Q: The target is a bacterial DUF5619 domain-containing protein: METCVPLRRDMLVNPVDIRVDDPSLDFAAAKKIADEAARRISPDATLLAWFDRKEGAFSPVWGCSGRAKPSWLVYAESRGGNIVIDINDEAYVFVYLG

The starting antibody Fv, numbered sequentially along each chain, is: VH: QVQLVQSGSELKKPGASVKVSCKASGYTDTFGESHWVRQAPGQGLEWMGWILIDSGKPTYADDFKGRFVFSLDTSVSTAYLQISSLKAEDTAVYYCARMTDDWDWKDYWGQGTLVTVSS VL: DIVMTQSPLSLPVTPGEPASISCKSSQSLRLSLYGEDLLAWYLQKPGQSPQLLIYWASDRASGVPDRFSGSGSGTDFTLKISRVEAEDVGVYYCKQDNYRGAFGQGTKLEIK

This is the structural model for those sequences.
Amino acid sequence: METCVPLRRDMLVNPVDIRVDDPSLDFAAAKKIADEAARRISPDATLLAWFDRKEGAFSPVWGCSGRAKPSWLVYAESRGGNIVIDINDEAYVFVYLG
Amino acid sequence: QVQLVQSGSELKKPGASVKVSCKASGYTDTFGESHWVRQAPGQGLEWMGWILIDSGKPTYADDFKGRFVFSLDTSVSTAYLQISSLKAEDTAVYYCARMTDDWDWKDYWGQGTLVTVSS
Amino acid sequence: DIVMTQSPLSLPVTPGEPASISCKSSQSLRLSLYGEDLLAWYLQKPGQSPQLLIYWASDRASGVPDRFSGSGSGTDFTLKISRVEAEDVGVYYCKQDNYRGAFGQGTKLEIK
């Protein structure tokens, strides 16, 4: 059985931290906030990967290999991802190509 | 099941344009990229670049910056490769490919589209 | 762009015997912060589209038999087939899966 490496903050490179004080925050709302923040850094920022801790969901879904970082984060960085938006202490993480 | 179906073979003259389509079926619009790969007759695979499914932002390999344009129509789950100012050296099979959007680590390739450029 | 160099380019093998294919990259494929080697191996069987065999240098893709194994790191990588079967004929490509991917020239595996 493959074991996914849990995300830790020290795996993120230069994250932009956003605090959203809304207990009903869901993925769609978090993504909208992250998209807006990413576009302020780079107007053509393009989403490569994301993580949703509450749902235990992420994209892209590459198999877990027990490696040093989650596969979705390795994917995003291998594709040149350079904008990291971290909402509510890794409740939602979004990685963009700027 | 996930399938990539490409448009049929094309016979073109130098200077013309061609647009190859790659339709995804059994597949929801998801994250990732669609790749384009060229294989000239009797030759190896050449990676041409990719287009991000979500945004339509393309990335081209250095040798394919210029006459080659990637695009998407997400309403019909189709990626396109357009080649302008065709040259005889563009004669090749063109493949589209996508990674699976689940964790089974499988990729999907179209059947290839032969484009022949001759006078 | 990174150049991927394969050897040998032609590999005749007797069925049941092992095969080994080398791939060298012009630059390290390791993301030093992450420790992953972003090297994939593909097989293109005669008349077919390519298919993924190995990702991240050593991990088998779904449905790939365990007779296929990948190893190596940095710039030097190897694909091994422990016992070649008739269905293994085709052209094998390494591909760097890092930013701006590239294929090797291919290794044609044939039954002799």
């Amino acid at each position: 059985m493959e074991t996914c490496v849990p995300l830790r903050r020290d795996m993120l490179v230069n994250p932009v931290d956003i605090r959203v004080d809304d207990p009903s925050l869901d993925f769609a709302a978090a993504k909208k906030i992250a998209d807006e923040a990413a576009r302020r850094i780079s107007p053509d920022a393009t989403l490569l990967a994301w993580f949703d801790r509450k749902e235990g969901a992420f994209s892209p879904v590459w198999g877990c290999s027990g490696r040093a970082k989650p596969s979705w984060l390795v994917y995003a960085e291998s594709r040149g991802g350079n904008i990291v938006i971290d909402i509510n202490d890794e409740a939602y993480v979004f990685v963009y190509l700027g | 099941q996930v399938q990539l179906v490409q448009s049929g073979s094309e016979l073109k003259k130098p200077g013309a344009s061609v647009k190859v389509s790659c339709k995804a079926s059994g597949y929801t619009d998801t994250f990732g990229e669609s790749h384009w790969v060229r294989q000239a007759p009797g030759q190896g695979l050449e990676w041409m670049g990719w287009i991000l499914i979500d945004s339509g932002k393309p990335t081209y390999a250095d040798d394919f910056k210029g006459r080659f344009v990637f695009s998407l129509d997400t309403s019909v789950s189709t990626a396109y490769l357009q080649i302008s100012s065709l040259k005889a050296e563009d004669t090749a099979v063109y493949y589209c490919a996508r990674m699976t959007d689940d964790w089974d680590w499988k990729d999907y390739w179209g059947q290839g589209t032969l484009v022949t450029v001759s006078s | 762009d990174i150049v991927m160099t394969q050897s040998p380019l032609s590999l005749p093998v007797t069925p049941g015997e092992p095969a080994s294919i080398s791939c060298k990259s012009s630059q390290s494929l390791r993301l030093s912060l992450y420790g992953e080697d972003l090297l994939a191996w593909y097989l293109q069987k005669p008349g077919q589209s390519p298919q993924l065999l190995i990702y991240w240098a050593s991990d088998r893709a779904s449905g790939v038999p365990d007779r296929f194994s990948g190893s190596g790191s940095g710039t030097d990588f190897t694909l091994k087939i422990s016992r070649v079967e008739a269905e293994d004929v085709g052209v094998y490509y390494c591909k760097q899966d890092n930013y701006r991917g590239a294929f090797g020239q291919g290794t044609k595996l044939e039954i002799k």

A: All structures and binding effects here are model predictions, with no measurements behind them.

Q: Heavy-chain E33 hydrogen-bonds and packs with target Y75, and forms a salt bridge with target R79. Is binding lost with E33N?

A: Yes, predicted binding declines sharply. The variant has no reliable pose, so its contacts are unknown. Asparagine is neutral, which suggests that the negative charge facing R79 matters.

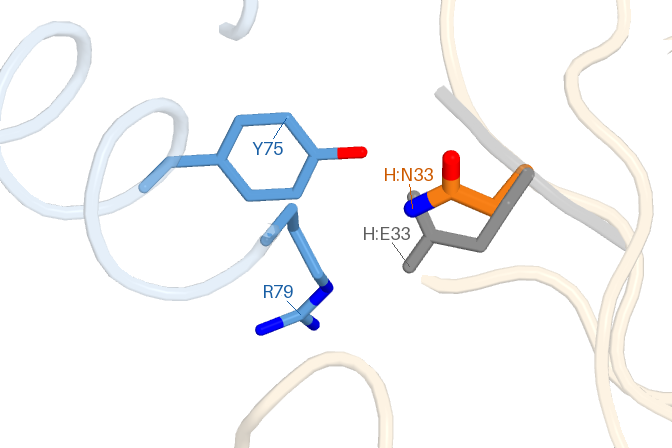
Heavy-chain E33N overlaid on the earlier pose, with the old side chain gray, the new one orange and target Y75 and R79 blue. Only one of the repeated predictions is pictured each time, with dashes for its possible hydrogen bonds; the text follows the consensus of the predictions, so the two can differ.

Q: Heavy-chain K57 forms a salt bridge with target D44 and lies against L97, while heavy-chain M99 grazes target W62. Might K57R+M99H be expected to bind more poorly?

A: No, it should bind far better, and it becomes the best design so far. Arginine trades the salt bridge for hydrogen bonds to target T46 and the backbone of D44, L97 and G98, while resting on T46 and L97. Histidine packs against target W62. Arginine's several hydrogen-bond donors probably suit this backbone, though either replacement could supply the gain.

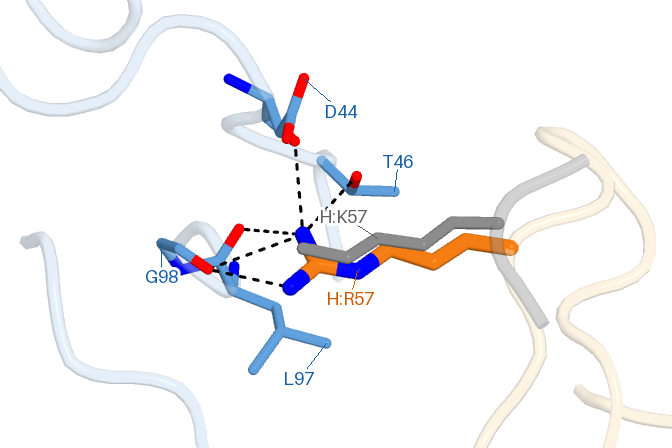
Heavy-chain K57R with target D44, T46, L97 and G98.

Q: Light-chain L31 rests on target E77, and light-chain D97 holds target R79 by a salt bridge and a backbone hydrogen bond. Does L31I+D97S improve binding, or is it a liability?

A: It's a large predicted liability. Isoleucine still meets E77, but serine only brushes target S78, and heavy-chain E33 loses target Y75. Removing an acid from R79 is the likelier cause, although the replacements aren't separated.

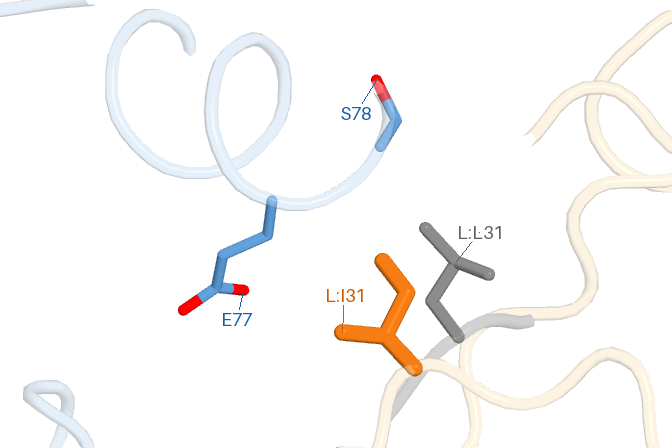
Light-chain L31I with target E77 and S78.

Q: Heavy-chain R57 bonds to target T46 and the nearby backbone. True or false: R57D makes the antibody a weaker binder.

A: True, it is predicted to be much weaker. Aspartate keeps only the T46 hydrogen bond, and the pose shifts. Its carboxylate cannot donate hydrogen bonds to backbone carbonyls and may repel target D44.

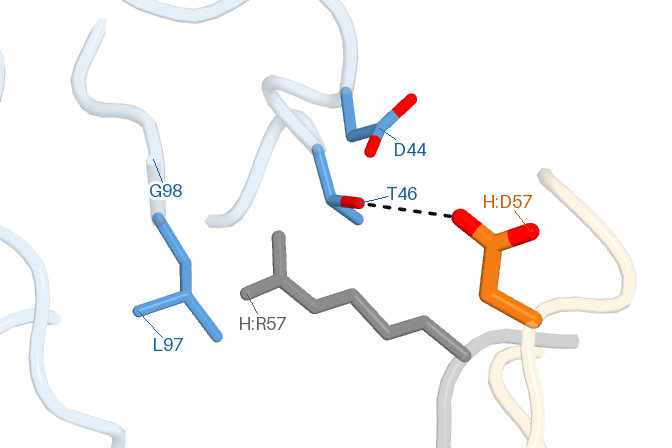
Heavy-chain R57D with target D44, T46, L97 and G98.

Q: Heavy-chain R57 keeps its network, then, and light-chain L38 sits against target S78. Is binding lost with heavy-chain R57M + light-chain L38F?

A: Yes, computed binding falls steeply, and no dependable pose emerges. Methionine cannot reproduce arginine's hydrogen bonds, but the bulkier phenylalanine may share the blame.

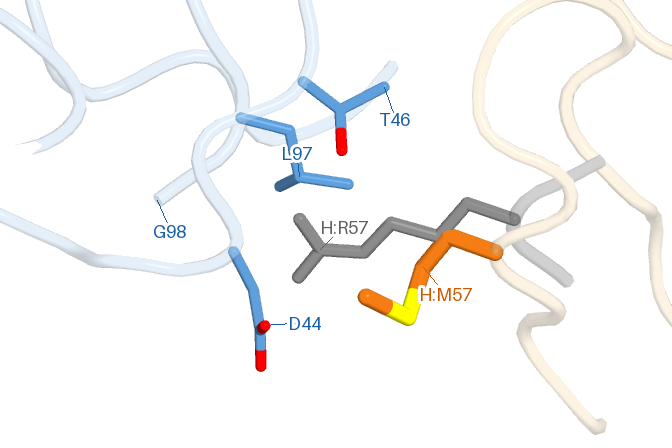
Heavy-chain R57M overlaid on the earlier pose, with target D44, T46, L97 and G98.

Q: Might light-chain L38I alone, at that contact with target S78, be expected to bind more poorly?

A: No, binding should be similar, so leucine stays. Isoleucine keeps S78 and reaches target W62, while heavy-chain H99 loses W62, perhaps an even exchange.

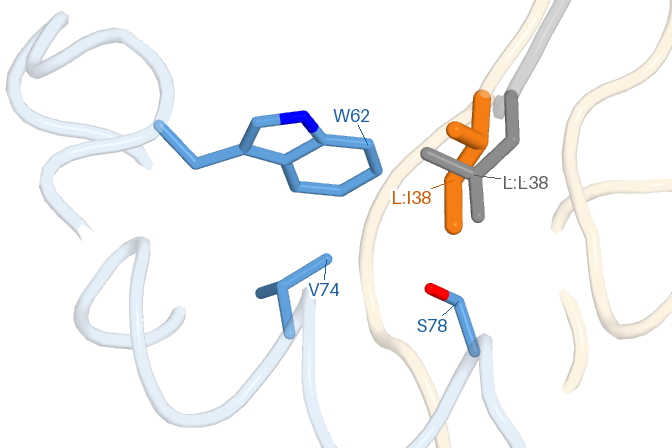
Light-chain L38I with target W62, V74 and S78.

Q: Heavy-chain E33 still engages target Y75 and R79. Does E33D improve binding, or is it a liability?

A: It improves predicted binding, giving the best design so far. Aspartate preserves the hydrogen bond, packing and salt bridge. Nearby, heavy-chain F31 gains target L47 and W50 while leaving P60. A shorter acid may let the loop settle better while retaining the charge that asparagine lacks.

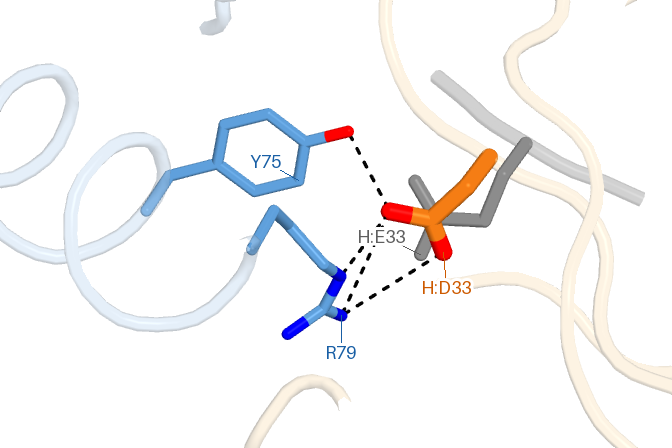
Heavy-chain E33D with target Y75 and R79.

Q: Heavy-chain W103 now lies against target M1, C4, F58, V61 and C64. True or false: W103Y weakens binding.

A: False, modelled binding barely shifts, and tryptophan stays. Tyrosine retains C4, F58 and C64, so a smaller aromatic ring seems adequate. Heavy-chain D29 also takes over from heavy-chain D101 in bonding to the backbone of target V61.

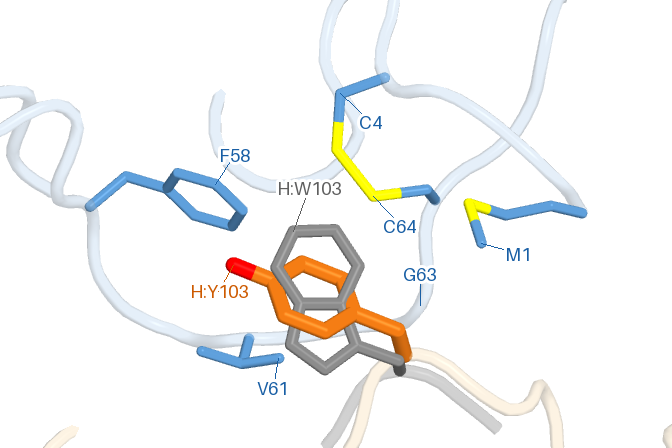
Heavy-chain W103Y with target M1, C4, F58, V61 and C64.

Q: Light-chain Y99 touches target G80 and shares a backbone-to-backbone hydrogen bond with target S78. Is binding lost with Y99L?

A: No, a gain is predicted, making this the best design so far. Leucine gives up G80 but keeps the backbone bond, which needs no ring. Heavy-chain D29 picks up target P60 and V61, but it does so without a net benefit in the previous design too, so the contacts don't clearly explain the gain.

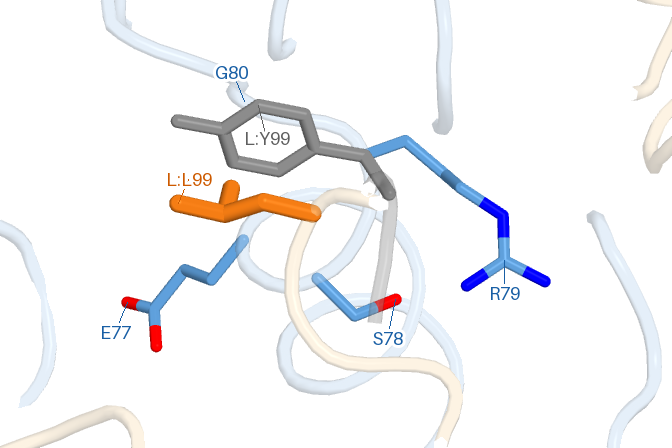
Light-chain Y99L with target E77, S78, R79 and G80.

Q: Heavy-chain T100 leans on target W62. Might T100S be expected to bind more poorly?

A: No, similar binding is expected, and threonine remains. Serine loses that contact and just skims target V61, suggesting that threonine's methyl group contributes little.

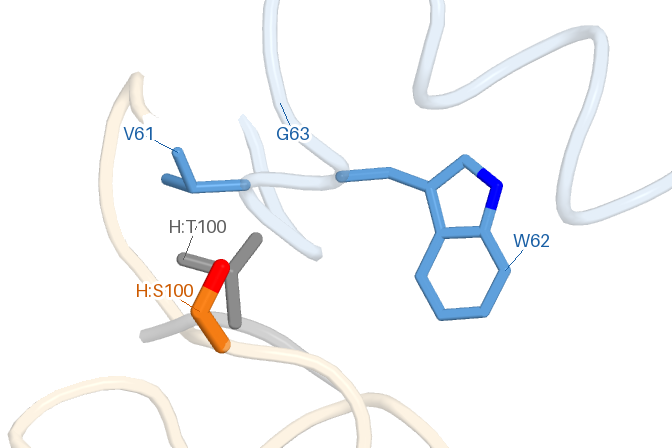
Heavy-chain T100S with target V61, W62 and G63.

Q: Light-chain L33 and N98 make only glancing contact with target K69 and S78, respectively. Does L33V+N98D improve binding, or is it a liability?

A: It's predicted to be a serious liability. Valine has no stable contact, aspartate rests against S78, and heavy-chain G32 loses a backbone hydrogen bond to target Y75. An unpaired charge at the interface could be costly, but the contacts don't settle which replacement is responsible.

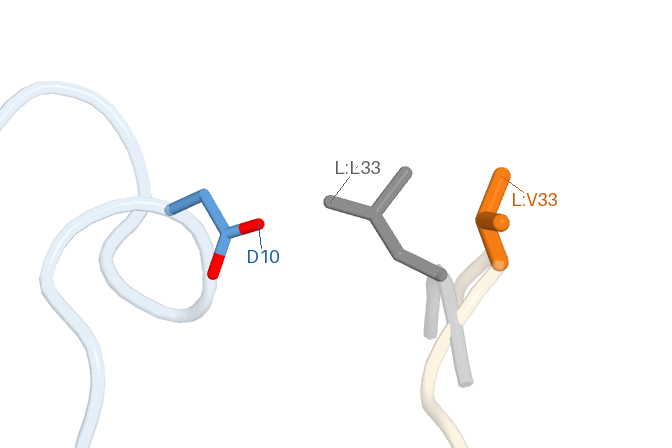
Light-chain L33V with target D10.

Q: Heavy-chain F31 nestles among target L47, L48, W50, S59 and P60, while heavy-chain D101 now has no steady partner. True or false: F31M+D101N makes a weaker binder.

A: False, it is predicted to be stronger, and it becomes the best design so far. Methionine keeps those neighbours, adding target A49 and a backbone hydrogen bond to S59. Heavy-chain T30 also bonds to S59, while asparagine scarcely reaches target V61. Flexible methionine may fit this surface better than a rigid ring, though removing the aspartate's charge could also help.

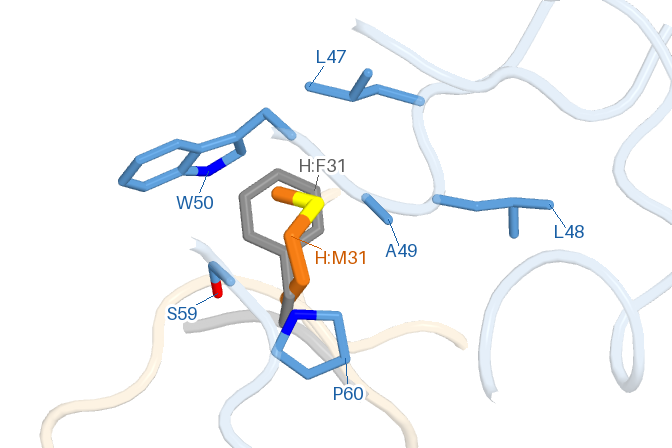
Heavy-chain F31M with target L47, L48, A49, W50, S59 and P60.

Q: Heavy-chain S55 brushes target T46, and light-chain D97 still pairs with target R79. Is binding lost with heavy-chain S55K + light-chain D97G?

A: Yes, predicted binding drops greatly. Lysine lies against T46, glycine makes no lasting contact, and the pose shifts, with heavy-chain D29 losing target S59, P60 and V61. As with light-chain D97S, the missing salt bridge is the suspect, but again another replacement accompanies it.

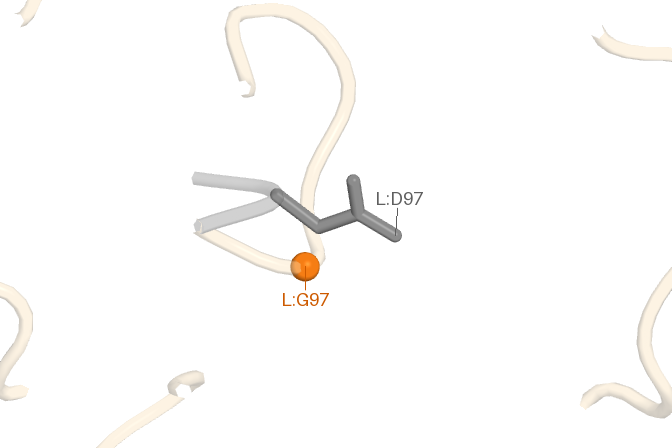
Light-chain D97G, with the old binder overlaid on the new pose and no target residue close enough to draw.

Q: Heavy-chain L52 contacts target L48. Might L52F be expected to bind more poorly?

A: No, it should bind about as well, so leucine is kept. Phenylalanine holds L48 and extends to target R79 and L97. Either hydrophobic side chain seems sufficient, and added contacts need not mean added strength.

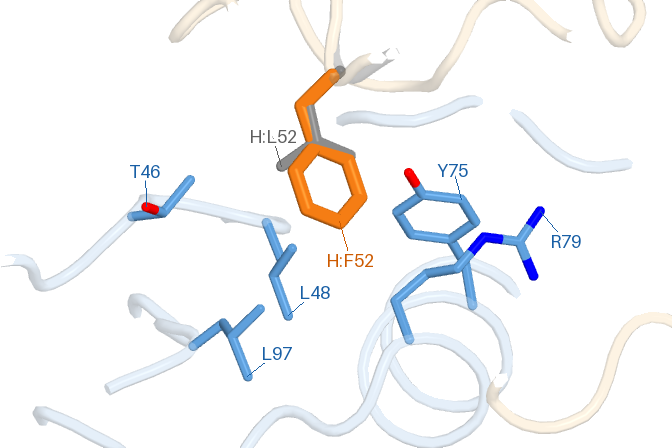
Heavy-chain L52F with target T46, L48, Y75, R79 and L97.

Q: Light-chain L33 now has no persistent target contact. Does L33M improve binding, or is it a liability?

A: Neither, it's predicted to be neutral and isn't carried forward. Methionine finds no steady partner either, which probably explains the indifference.

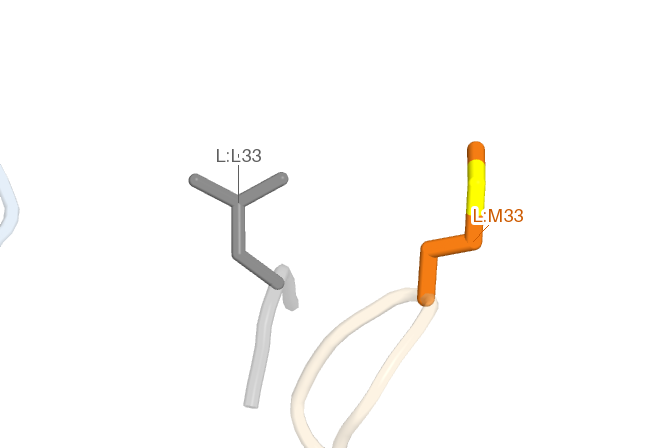
Light-chain L33M, with the old binder overlaid on the new pose and no target residue near enough to show.

Q: Heavy-chain T100 still rests on target W62. True or false: T100D weakens binding.

A: False, computed binding hardly moves, and threonine stays. Aspartate also lies against W62. Together with the serine result, this suggests a position tolerant of small polar side chains.

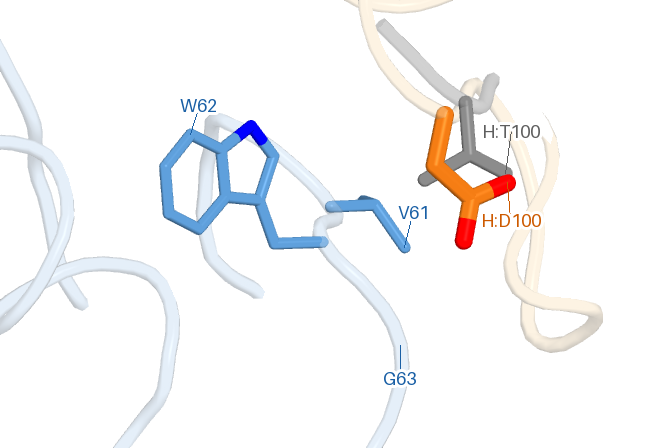
Heavy-chain T100D with target V61, W62 and G63.

Q: Light-chain S58 hydrogen-bonds to target R67. Is binding lost with S58N?

A: No, it's preserved in the prediction, and serine remains. Asparagine also bonds to R67, so either polar group appears to serve.

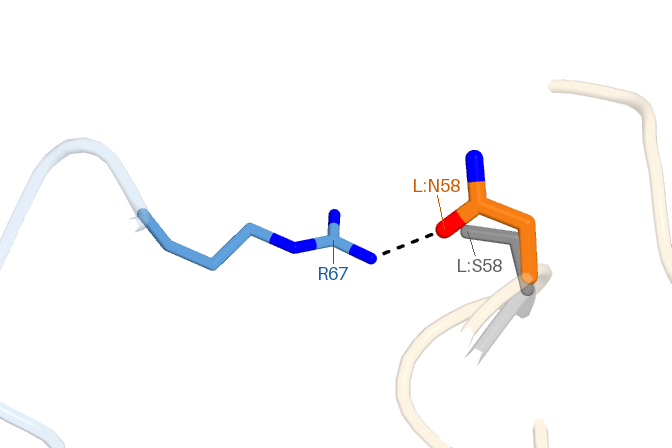
Light-chain S58N with target R67.

Q: Light-chain G35 lightly touches target K69 and E77. Might G35F be expected to bind more poorly?

A: No, binding should be much the same, so glycine stays. Phenylalanine only grazes E77, and light-chain L31 loses its contact there. The ring apparently has room but little to pack against.

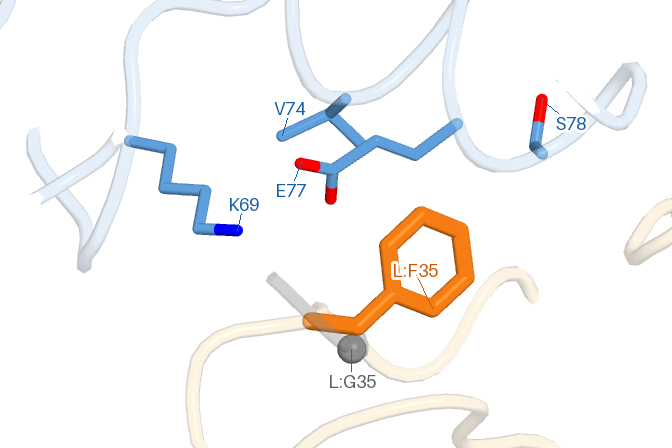
Light-chain G35F with target K69, V74, E77 and S78.

Q: Which design is best overall?

A: The one with heavy-chain F31M+E33D+K57R+M99H+D101N and light-chain Y99L. It is predicted to bind far better than the start, with a confidently modelled interface: VH: QVQLVQSGSELKKPGASVKVSCKASGYTDTMGDSHWVRQAPGQGLEWMGWILIDSGRPTYADDFKGRFVFSLDTSVSTAYLQISSLKAEDTAVYYCARHTNDWDWKDYWGQGTLVTVSS VL: DIVMTQSPLSLPVTPGEPASISCKSSQSLRLSLYGEDLLAWYLQKPGQSPQLLIYWASDRASGVPDRFSGSGSGTDFTLKISRVEAEDVGVYYCKQDNLRGAFGQGTKLEIK

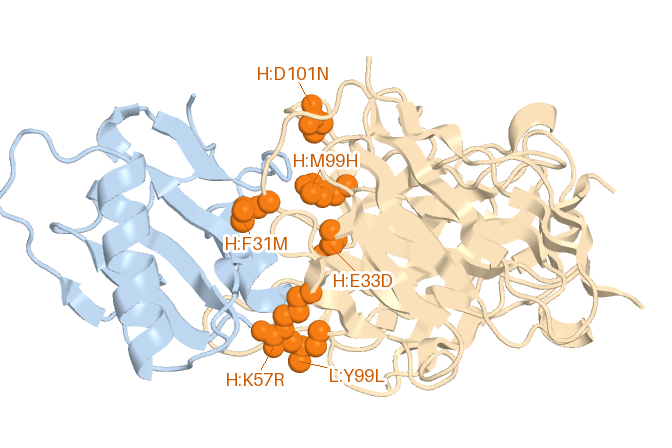
The final complex, with the target pale blue, the binder pale orange and the side chains that differ from the start as orange spheres.

Q: What does this target want from a binder?

A: The predictions favor acids facing target R79, at heavy-chain 33, where aspartate beats glutamate, and probably at light-chain 97. They favor arginine at heavy-chain 57, donating hydrogen bonds to the target backbone, and a hydrophobic side chain at heavy-chain 31 against target L47 to W50, although methionine's advantage there appears only alongside heavy-chain D101N. At light-chain 99, leucine is preferred to tyrosine.

In the modelled complex, heavy-chain H99 and W105 and light-chain W56 surround target W62, and light-chain E36 and D59 pair with target R67, but their individual contributions are untested. Heavy-chain 103 accepts tryptophan or tyrosine, and extra bulk at heavy-chain 52 or light-chain 35 brings no predicted gain.

The predictions argue against removing either acid from target R79, putting an acid at heavy-chain 57 or otherwise giving up its hydrogen bonds, and combining light-chain L33V+N98D.